User: A tryptophan sits on a strand at this site on a DUF402 domain-containing protein from Paenibacillus. How does an antibody Fv fit against it?

Target: MKQKIANRPHWSRIVQKRYYQRNVNDDVFEGYVSFLCLDKVREPLFVQYAEERICIAADGYTWLMLFPANRHHSITVMLDTQDQVLQWYFDIIKHMELNDEGVPVIHDLYLDLVLLPGGSYHILDEEELQEALDNGTIGTEDYEMAVQELESVRQSIENGNNPYVLHVQKYVELLRECRSI

Starting Fv: VH: DVQLQESGPSLVKPSQTLSLTCSVTGDSSSSGFSSWIRKFPGNRLEYMGYVLFRRFVNYNPSLKSRISITRDTSKNQYYLDLNSVTTEDTATYYCANQLNPYWGQGTLVTVSA VL: DIVLTQSPATLSVTPGNSVSLSCRASQSIGTSLHWYQQKSHESPRLLIKYADFRNSGIPSRFRGRGRGTRFRLSINSVETEDFGMYFCQQLKQTPLTFGGGTKLEIK

The predicted pose of the binder on its target:
């Protein structure tokens, strides 16, 4: 089971970064919002989704991360230099916790959903979840939770009422306030 | 800044379909939300619905199956179709970004025989 | 549907005085409430986002507060340009309903 730390302390691609974090308890969720500003990267990061190739990390990009407490998902919103959304990346997780420095750490359950601004979305790593079940790395309860949580996220997108998509600009505005301090 | 402008007929007969166009100019950073709101005589506002990313719709249940909101990103326009109108659909119709400050100027549509 | 009840329906004030407008929700909406001003023959103008954040270009005499079911818009030292209609809108649950409005008029 893979761990991801919000400020990416071991990501060698990042040459210079700024990190901001806020505790939130609003109508969208209760938990943490993190902003990882990628001021300088060694090289741009491109990802491929079927026929679409998207740059998700480059100089001046920001990763806006939402960590709902007591939920089985977390969200990374990749923003370009003009704070335009490049993608919403939904991680399906076992849980989120804070490390000794108070930084969110997620325990990944393999499944991911990526929503692109054009309305296409992609489900990733279904084979990895199945392999983890088959080899005993996870149990049936974790497998079923991951599948159910992914389907819940997918349905909220299809219904046009996913709260992290609807309210993304609220957190982009918070980012702008953090950068101006 | 983003600017929105409604266009379409000012008079529609009962039982016909009301069709309106919203033209968007300027920065599209407020993204994939394309909304319609109407104001009735007497100053009551009703949120009609939106389309997100050309595909994901959310409509006010009070409009049942009468409403359709669609978007043409190549023309930077989106549309309202409201079927089977009655005199109770007489209102000023606004296009707007959902959850965002930009509204069109509004267009009065009268439904009358 | 979440019902928003605005009070009073009409509020008369002498310029220079301060006022407070009420919006009450039929169920908790957290801070998911916007405030709009609409003057005669104009489209609505967003004043306050998410209960207490002033929109860009809005004078500091406009202040929002509230959480849950009870919200207020305060206008400190009302100016003649402030007269018109004020609406609240909830953004918690579709349909994204509006309140019935408060008319602010000169006393």
């Amino acid at each position: 089971m893979k761990q991801k730390i919000a400020n990416r302390p071991h990501w060698s691609r990042i040459v210079q970064k700024r990190y901001y974090q806020r505790n939130v308890n609003d109508d969208v969720f209760e938990g943490y919002v993190s902003f990882l500003c990628l001021d300088k990267v060694r090289e741009p990061l491109f990802v491929q989704y079927a026929e679409e190739r998207i740059c998700i990390a480059a100089d001046g990009y920001t990763w806006l991360m939402l960590f709902p407490a007591n939920r089985h998902h977390s969200i990374t919103v990749m923003l370009d230099t003009q704070d335009q959304v490049l993608q919403w990346y939904f991680d399906i997780i076992k849980h989120m916790e804070l490390n000794d420095e108070g930084v969110p750490v997620i325990h990944d359950l393999y499944l991911d959903l990526v929503l692109l601004p054009g309305g296409s979305y992609h489900i990733l790593d279904e084979e990895e979840l199945q392999e983890a079940l088959d080899n005993g790395t996870i149990g049936t309860e974790d497998y079923e939770m991951a599948v159910q949580e992914l389907e819940s996220v997918r349905q909220s997108i299809e219904n046009g009422n996913n709260p992290y998509v609807l309210h993304v600009q609220k957190y982009v505005e918070l980012l702008r306030e953090c950068r101006s301090i | 800044d983003v600017q929105l402008q409604e266009s379409g007929p000012s008079l529609v007969k009962p039982s016909q379909t009301l069709s309106l166009t919203c033209s968007v100019t300027g920065d599209s950073s407020s993204s994939g939300f394309s909304s319609w709101i109407r104001k009735f005589p007497g100053n009551r506002l009703e949120y009609m619905g939106y389309v997100l990313f050309r595909r994901f719709v959310n409509y006010n249940p009070s409009l049942k199956s009468r409403i359709s909101i669609t978007r043409d990103t190549s023309k930077n326009q989106y549309y309202l179709d409201l079927n089977s109108v009655t005199t109770e659909d007489t209102a000023t119709y606004y296009c707007a970004n959902q959850l965002n400050p930009y509204w069109g100027q509004g267009t009065l549509v009268t439904v009358s025989a | 549907d979440i019902v928003l009840t605005q009070s009073p329906a009409t509020l008369s004030v002498t310029p220079g005085n301060s006022v407070s407008l009420s919006c009450r929700a039929s169920q908790s909406i957290g801070t998911s409430l916007h405030w709009y001003q609409q003057k005669s023959h104009e489209s609505p103008r967003l004043l306050i986002k998410y209960a207490d954040f002033r929109n860009s270009g809005i004078p500091s005499r406009f202040r929002g507060r509230g959480r849950g079911t009870r919200f207020r818009l305060s206008i400190n030292s009302v100016e003649t340009e402030d007269f018109g209609m004020y609406f609240c809108q909830q953004l918690k649950q579709t349909p994204l309903t509006f309140g019935g409005g408060t008319k602010l008029e000169i006393k």

Reply: That is the target's W88, which meets F53 of the heavy chain (HC), while the light chain (LC) reaches a nearby loop and helix. Numbering is sequential along each chain, and residues without a chain label are the target's. All structures and outcomes here are computational predictions, plausible but not measured.

User: What do HC Y50K and F53Y do in CDR-H2?

Reply: The modelled interaction gets much weaker. HC Y50 hydrogen-bonds to the G160 backbone and packs against L166, while HC F53 lies against W88, P117, G118, G119 and V165. This candidate has no reliable pose, and either mutation could be responsible.

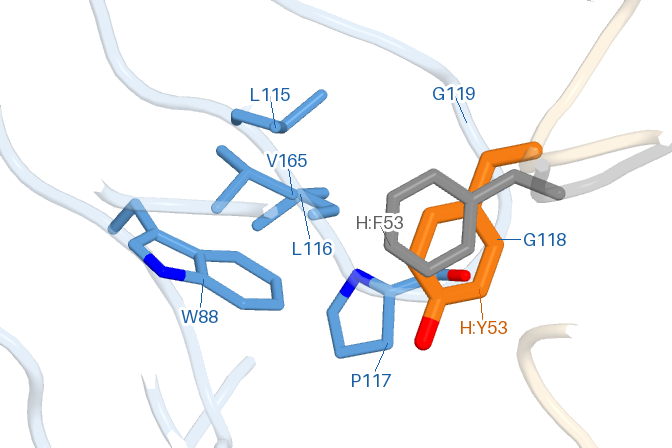
HC F53Y overlaid on the earlier pose near W88, P117 and V165, with the old side chain gray, the new orange and target residues blue. Each close-up shows one of several predicted models, with close polar atoms joined by dashes; the text follows the consensus of the predictions, so the two can differ.

User: And HC Y50L with N58Q?

Reply: Again the modelled interaction weakens sharply. Leucine cannot make tyrosine's hydrogen bond to G160, and HC N58 only grazes N159 and N161. The lost bond is a plausible cause, but the new placement is uncertain.

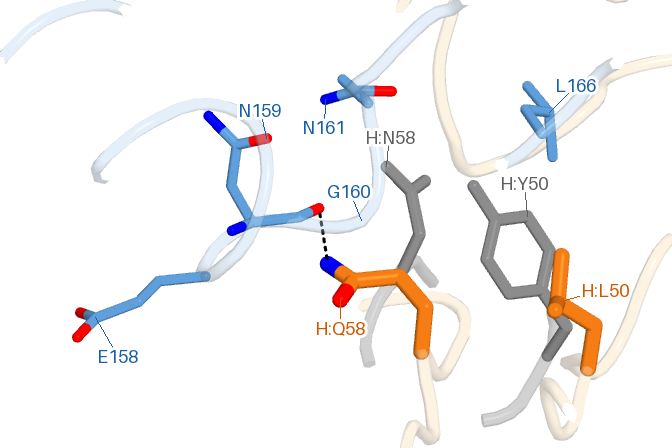
HC Y50L and N58Q near N159, G160, N161 and L166.

User: What about HC F53Y alone?

Reply: That is enough to make the modelled interaction far weaker. No dependable pose emerges, but the largely nonpolar patch around W88, P117 and V165 may have no room or partner for an added hydroxyl.

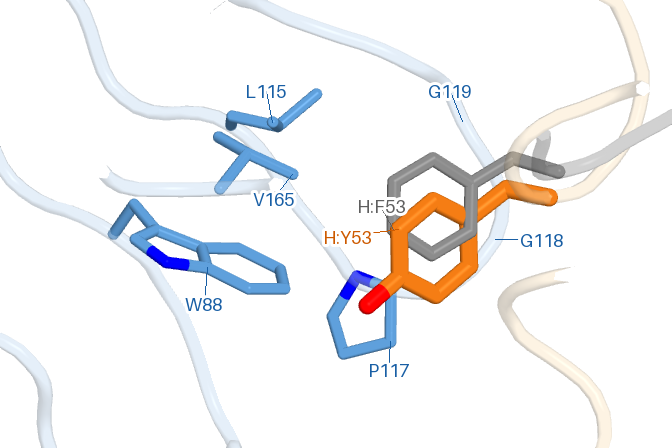
HC F53Y near W88, P117 and V165.

User: How do HC S29T and L99I fare?

Reply: They give a much weaker modelled interaction. HC S29 in CDR-H1 brushes Q84, and HC L99 in CDR-H3 brushes L166 and H167. Both replacements branch near the backbone and might disturb their loops, though the resulting contacts are unknown.

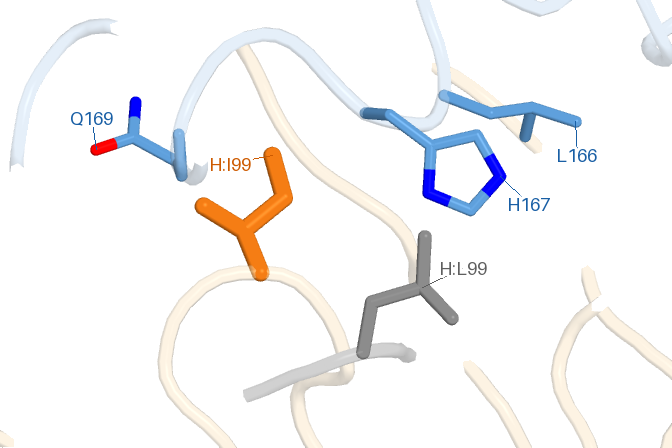
HC L99I overlaid on the earlier pose near L166, H167 and Q169.

User: And HC S29V?

Reply: The modelled interaction is far weaker, with no trustworthy pose. Losing serine's faint contact with Q84 doesn't explain so large an effect.

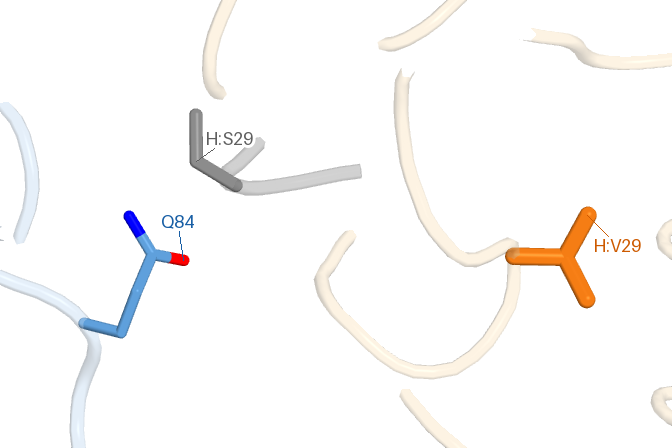
HC S29V overlaid on the earlier pose near Q84.

User: What happens with LC Y50W in CDR-L2?

Reply: It greatly weakens the modelled interaction. The tyrosine hydrogen-bonds to H167 and rests against K170. Tryptophan is bulkier and lacks the hydroxyl, so it probably cannot reproduce that fit, though its position is unresolved.

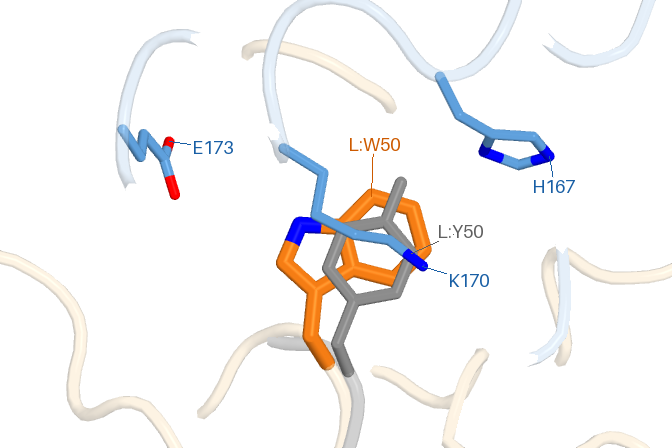
LC Y50W near H167, K170 and E173.

User: What about HC F56W with V57L?

Reply: The modelled interaction becomes much weaker. HC F56 nestles among G119, Y121, I157 and E158, whereas HC V57 hardly reaches N159. A larger ring may fit badly, but no convincing pose emerges and the two effects can't be separated.

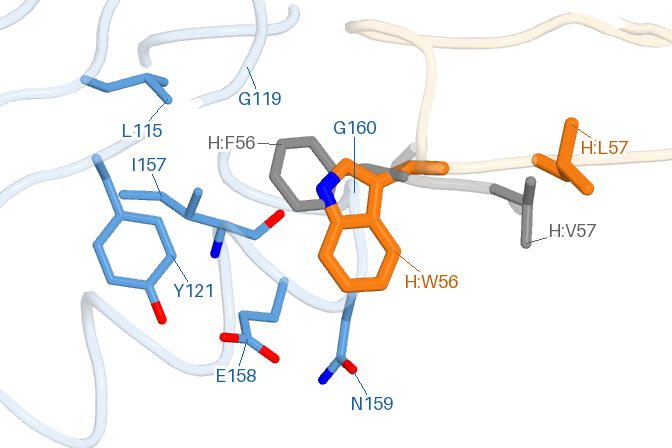
HC F56W and V57L near G119, Y121, I157 and N159.

User: And HC S29Y with Q98F?

Reply: The modelled interaction is weaker, though the drop is smaller. HC S29 only skims Q84, HC Q98 in CDR-H3 has no stable contact, and the new rings cannot be placed reliably, so the contacts offer no explanation. The starting Fv remains the best design so far.

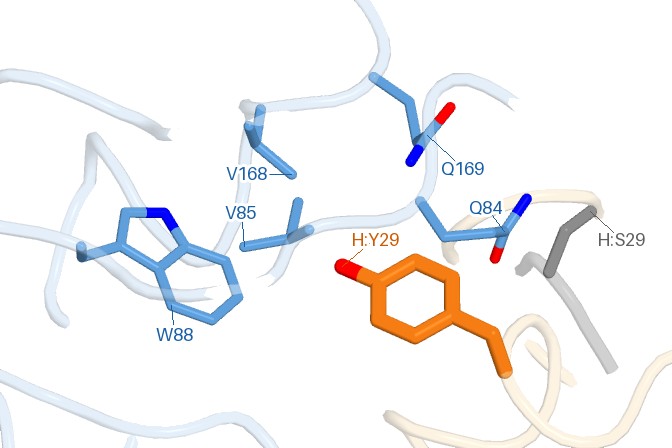
HC S29Y near Q84, V85 and W88.

User: What do HC S30R and F53L do?

Reply: The modelled interaction gets stronger. In CDR-H1, where serine had no steady partner, HC R30 forms a salt bridge with D80 and packs against Q84. HC L53 keeps W88, P117 and V165, trading the two glycines for L115. HC L52 also gains packing against G160 and V165, and LC T31 a hydrogen bond to D27. The charge pair, the nonpolar fit or both may help. This becomes the best design so far.

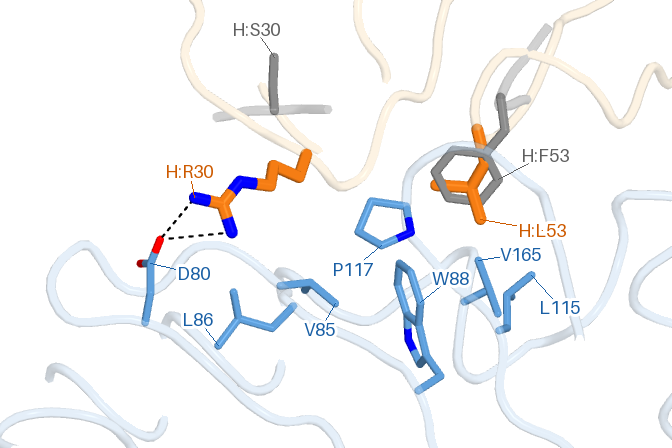
HC S30R and F53L near D80, W88, L115 and V165.

User: From there, what about HC L52Y and L53Y?

Reply: A far weaker modelled interaction results, without a credible pose. HC L52 packs against G160 and V165, and HC L53 against the W88 patch. Two tyrosines may crowd that surface, consistent with the earlier tyrosine at HC 53.

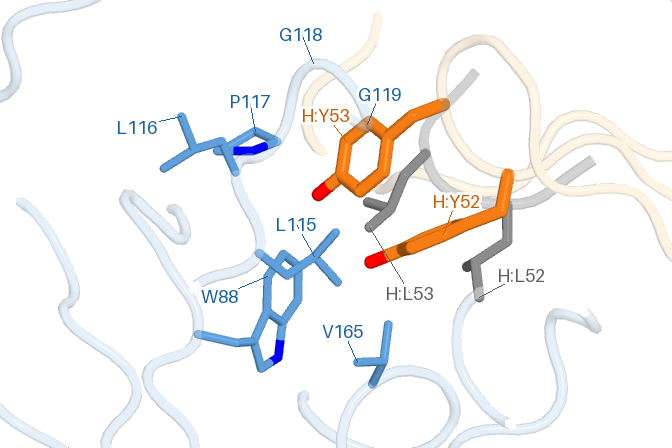
HC L52Y and L53Y near W88, P117 and V165.

User: And HC L53V with F56L?

Reply: These also weaken the modelled interaction greatly. Both original residues touch L115, with HC L53 reaching W88 and HC F56 reaching Y121 and I157. Smaller side chains may leave gaps, although the new pose is too uncertain to tell.

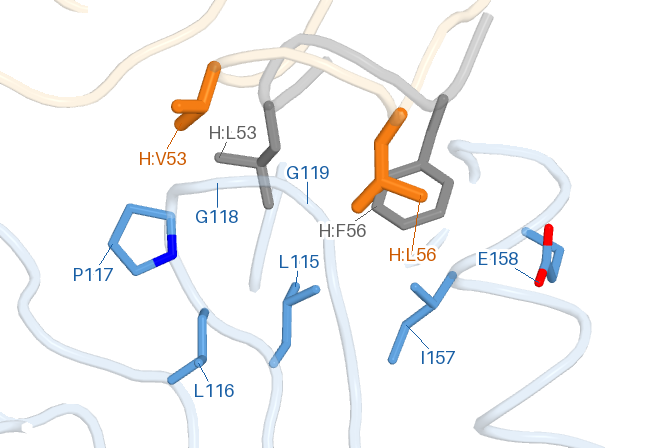
HC L53V and F56L near L115, P117 and I157.

User: What does LC S32L do in CDR-L1?

Reply: It strengthens the modelled interaction. Serine both hydrogen-bonds to D27 and packs against it. Leucine keeps only the packing, while HC N58 gains a hydrogen bond to N161. The larger side chain may seat the Fv better overall. This candidate is now the best design so far.

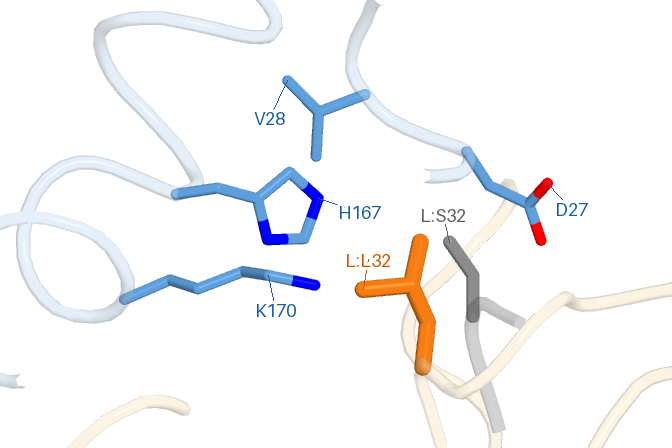
LC S32L near D27, V28 and H167.

User: How about HC S34W with LC T31S?

Reply: The modelled interaction is essentially unchanged. Neither residue at HC 34 holds a target contact. By now LC T31 only grazes D27 and K170, whereas serine hydrogen-bonds to D27 through both backbone and side chain. HC S31 gains packing against W88, but HC N58 loses its bond to N161, so the changes may cancel. Neither mutation is kept.

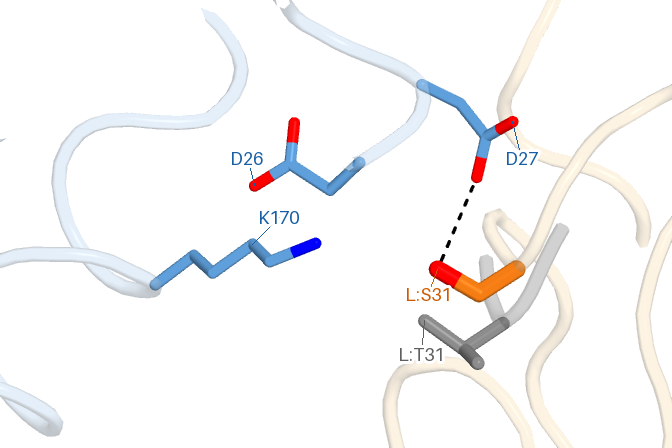
LC T31S near D26, D27 and K170.

User: And HC Y50D with LC G30N?

Reply: The modelled interaction turns much weaker, and no reliable pose remains. Aspartate is probably too short to replace tyrosine's contacts with G160 and L166. LC G30 merely brushes D27, but replacing a glycine could also strain its loop.

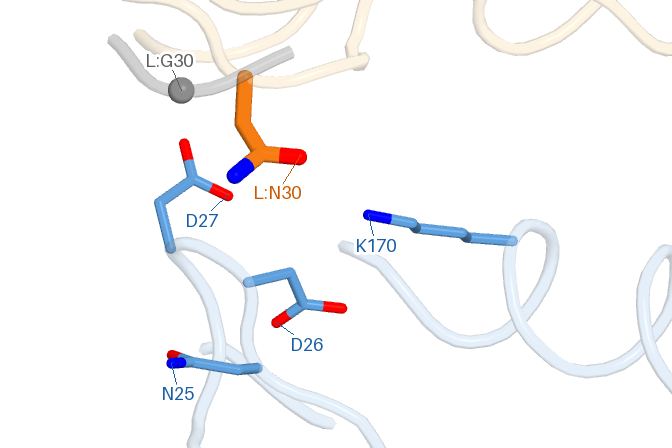
LC G30N near N25, D26 and D27.

User: What about HC F33L with LC T31S?

Reply: Together they make the modelled interaction stronger. In CDR-H1, HC L33 packs against L166 as phenylalanine did, although HC Y50 loses its own packing there. LC S31 again turns a glancing contact into two hydrogen bonds with D27. Neither mutation appears alone, so the gain belongs to the pair, and both are kept.

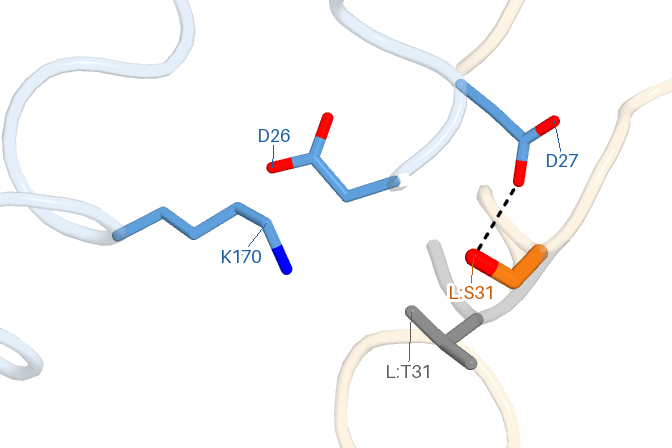
LC T31S beside D26, D27 and K170.

User: Which design is best overall?

Reply: The one with HC S30R, F33L and F53L plus LC T31S and S32L. Its modelled interaction is far stronger than the starting Fv's, and its interface is confidently predicted.

Final Fv: VH: DVQLQESGPSLVKPSQTLSLTCSVTGDSSRSGLSSWIRKFPGNRLEYMGYVLLRRFVNYNPSLKSRISITRDTSKNQYYLDLNSVTTEDTATYYCANQLNPYWGQGTLVTVSA VL: DIVLTQSPATLSVTPGNSVSLSCRASQSIGSLLHWYQQKSHESPRLLIKYADFRNSGIPSRFRGRGRGTRFRLSINSVETEDFGMYFCQQLKQTPLTFGGGTKLEIK

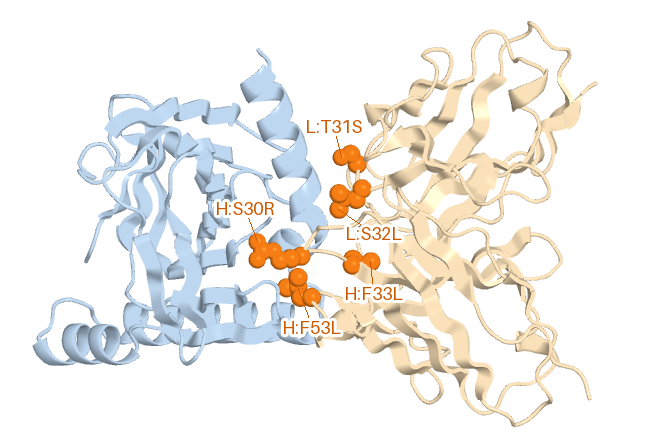
The final complex, with the target pale blue, the binder pale orange and mutated side chains as orange spheres.

User: So what does this target want?

Reply: The predictions favor a nonpolar center: leucine at HC 52 and 53 over the patch around W88, L115 and V165, phenylalanine at HC 56 against Y121 and I157, and leucines at HC 33 and 99 on L166.

Around it, they favor hydrogen bonds from HC Y50 to G160, HC N58 to N159 and N161, and LC Y50 to H167. D27 takes a small polar partner at LC 31, leucine packing at LC 32 and a salt bridge from LC R67. HC R55 and LC K49 pair with E158 and E173. HC R30's bridge to D80 is less certain, as it is not among the final contacts.

The predictions argue against tyrosine at HC 53, tryptophan at LC 50 and valine at HC 29. Replacing HC Y50 or F56 also looks risky, though that evidence comes only from paired mutations.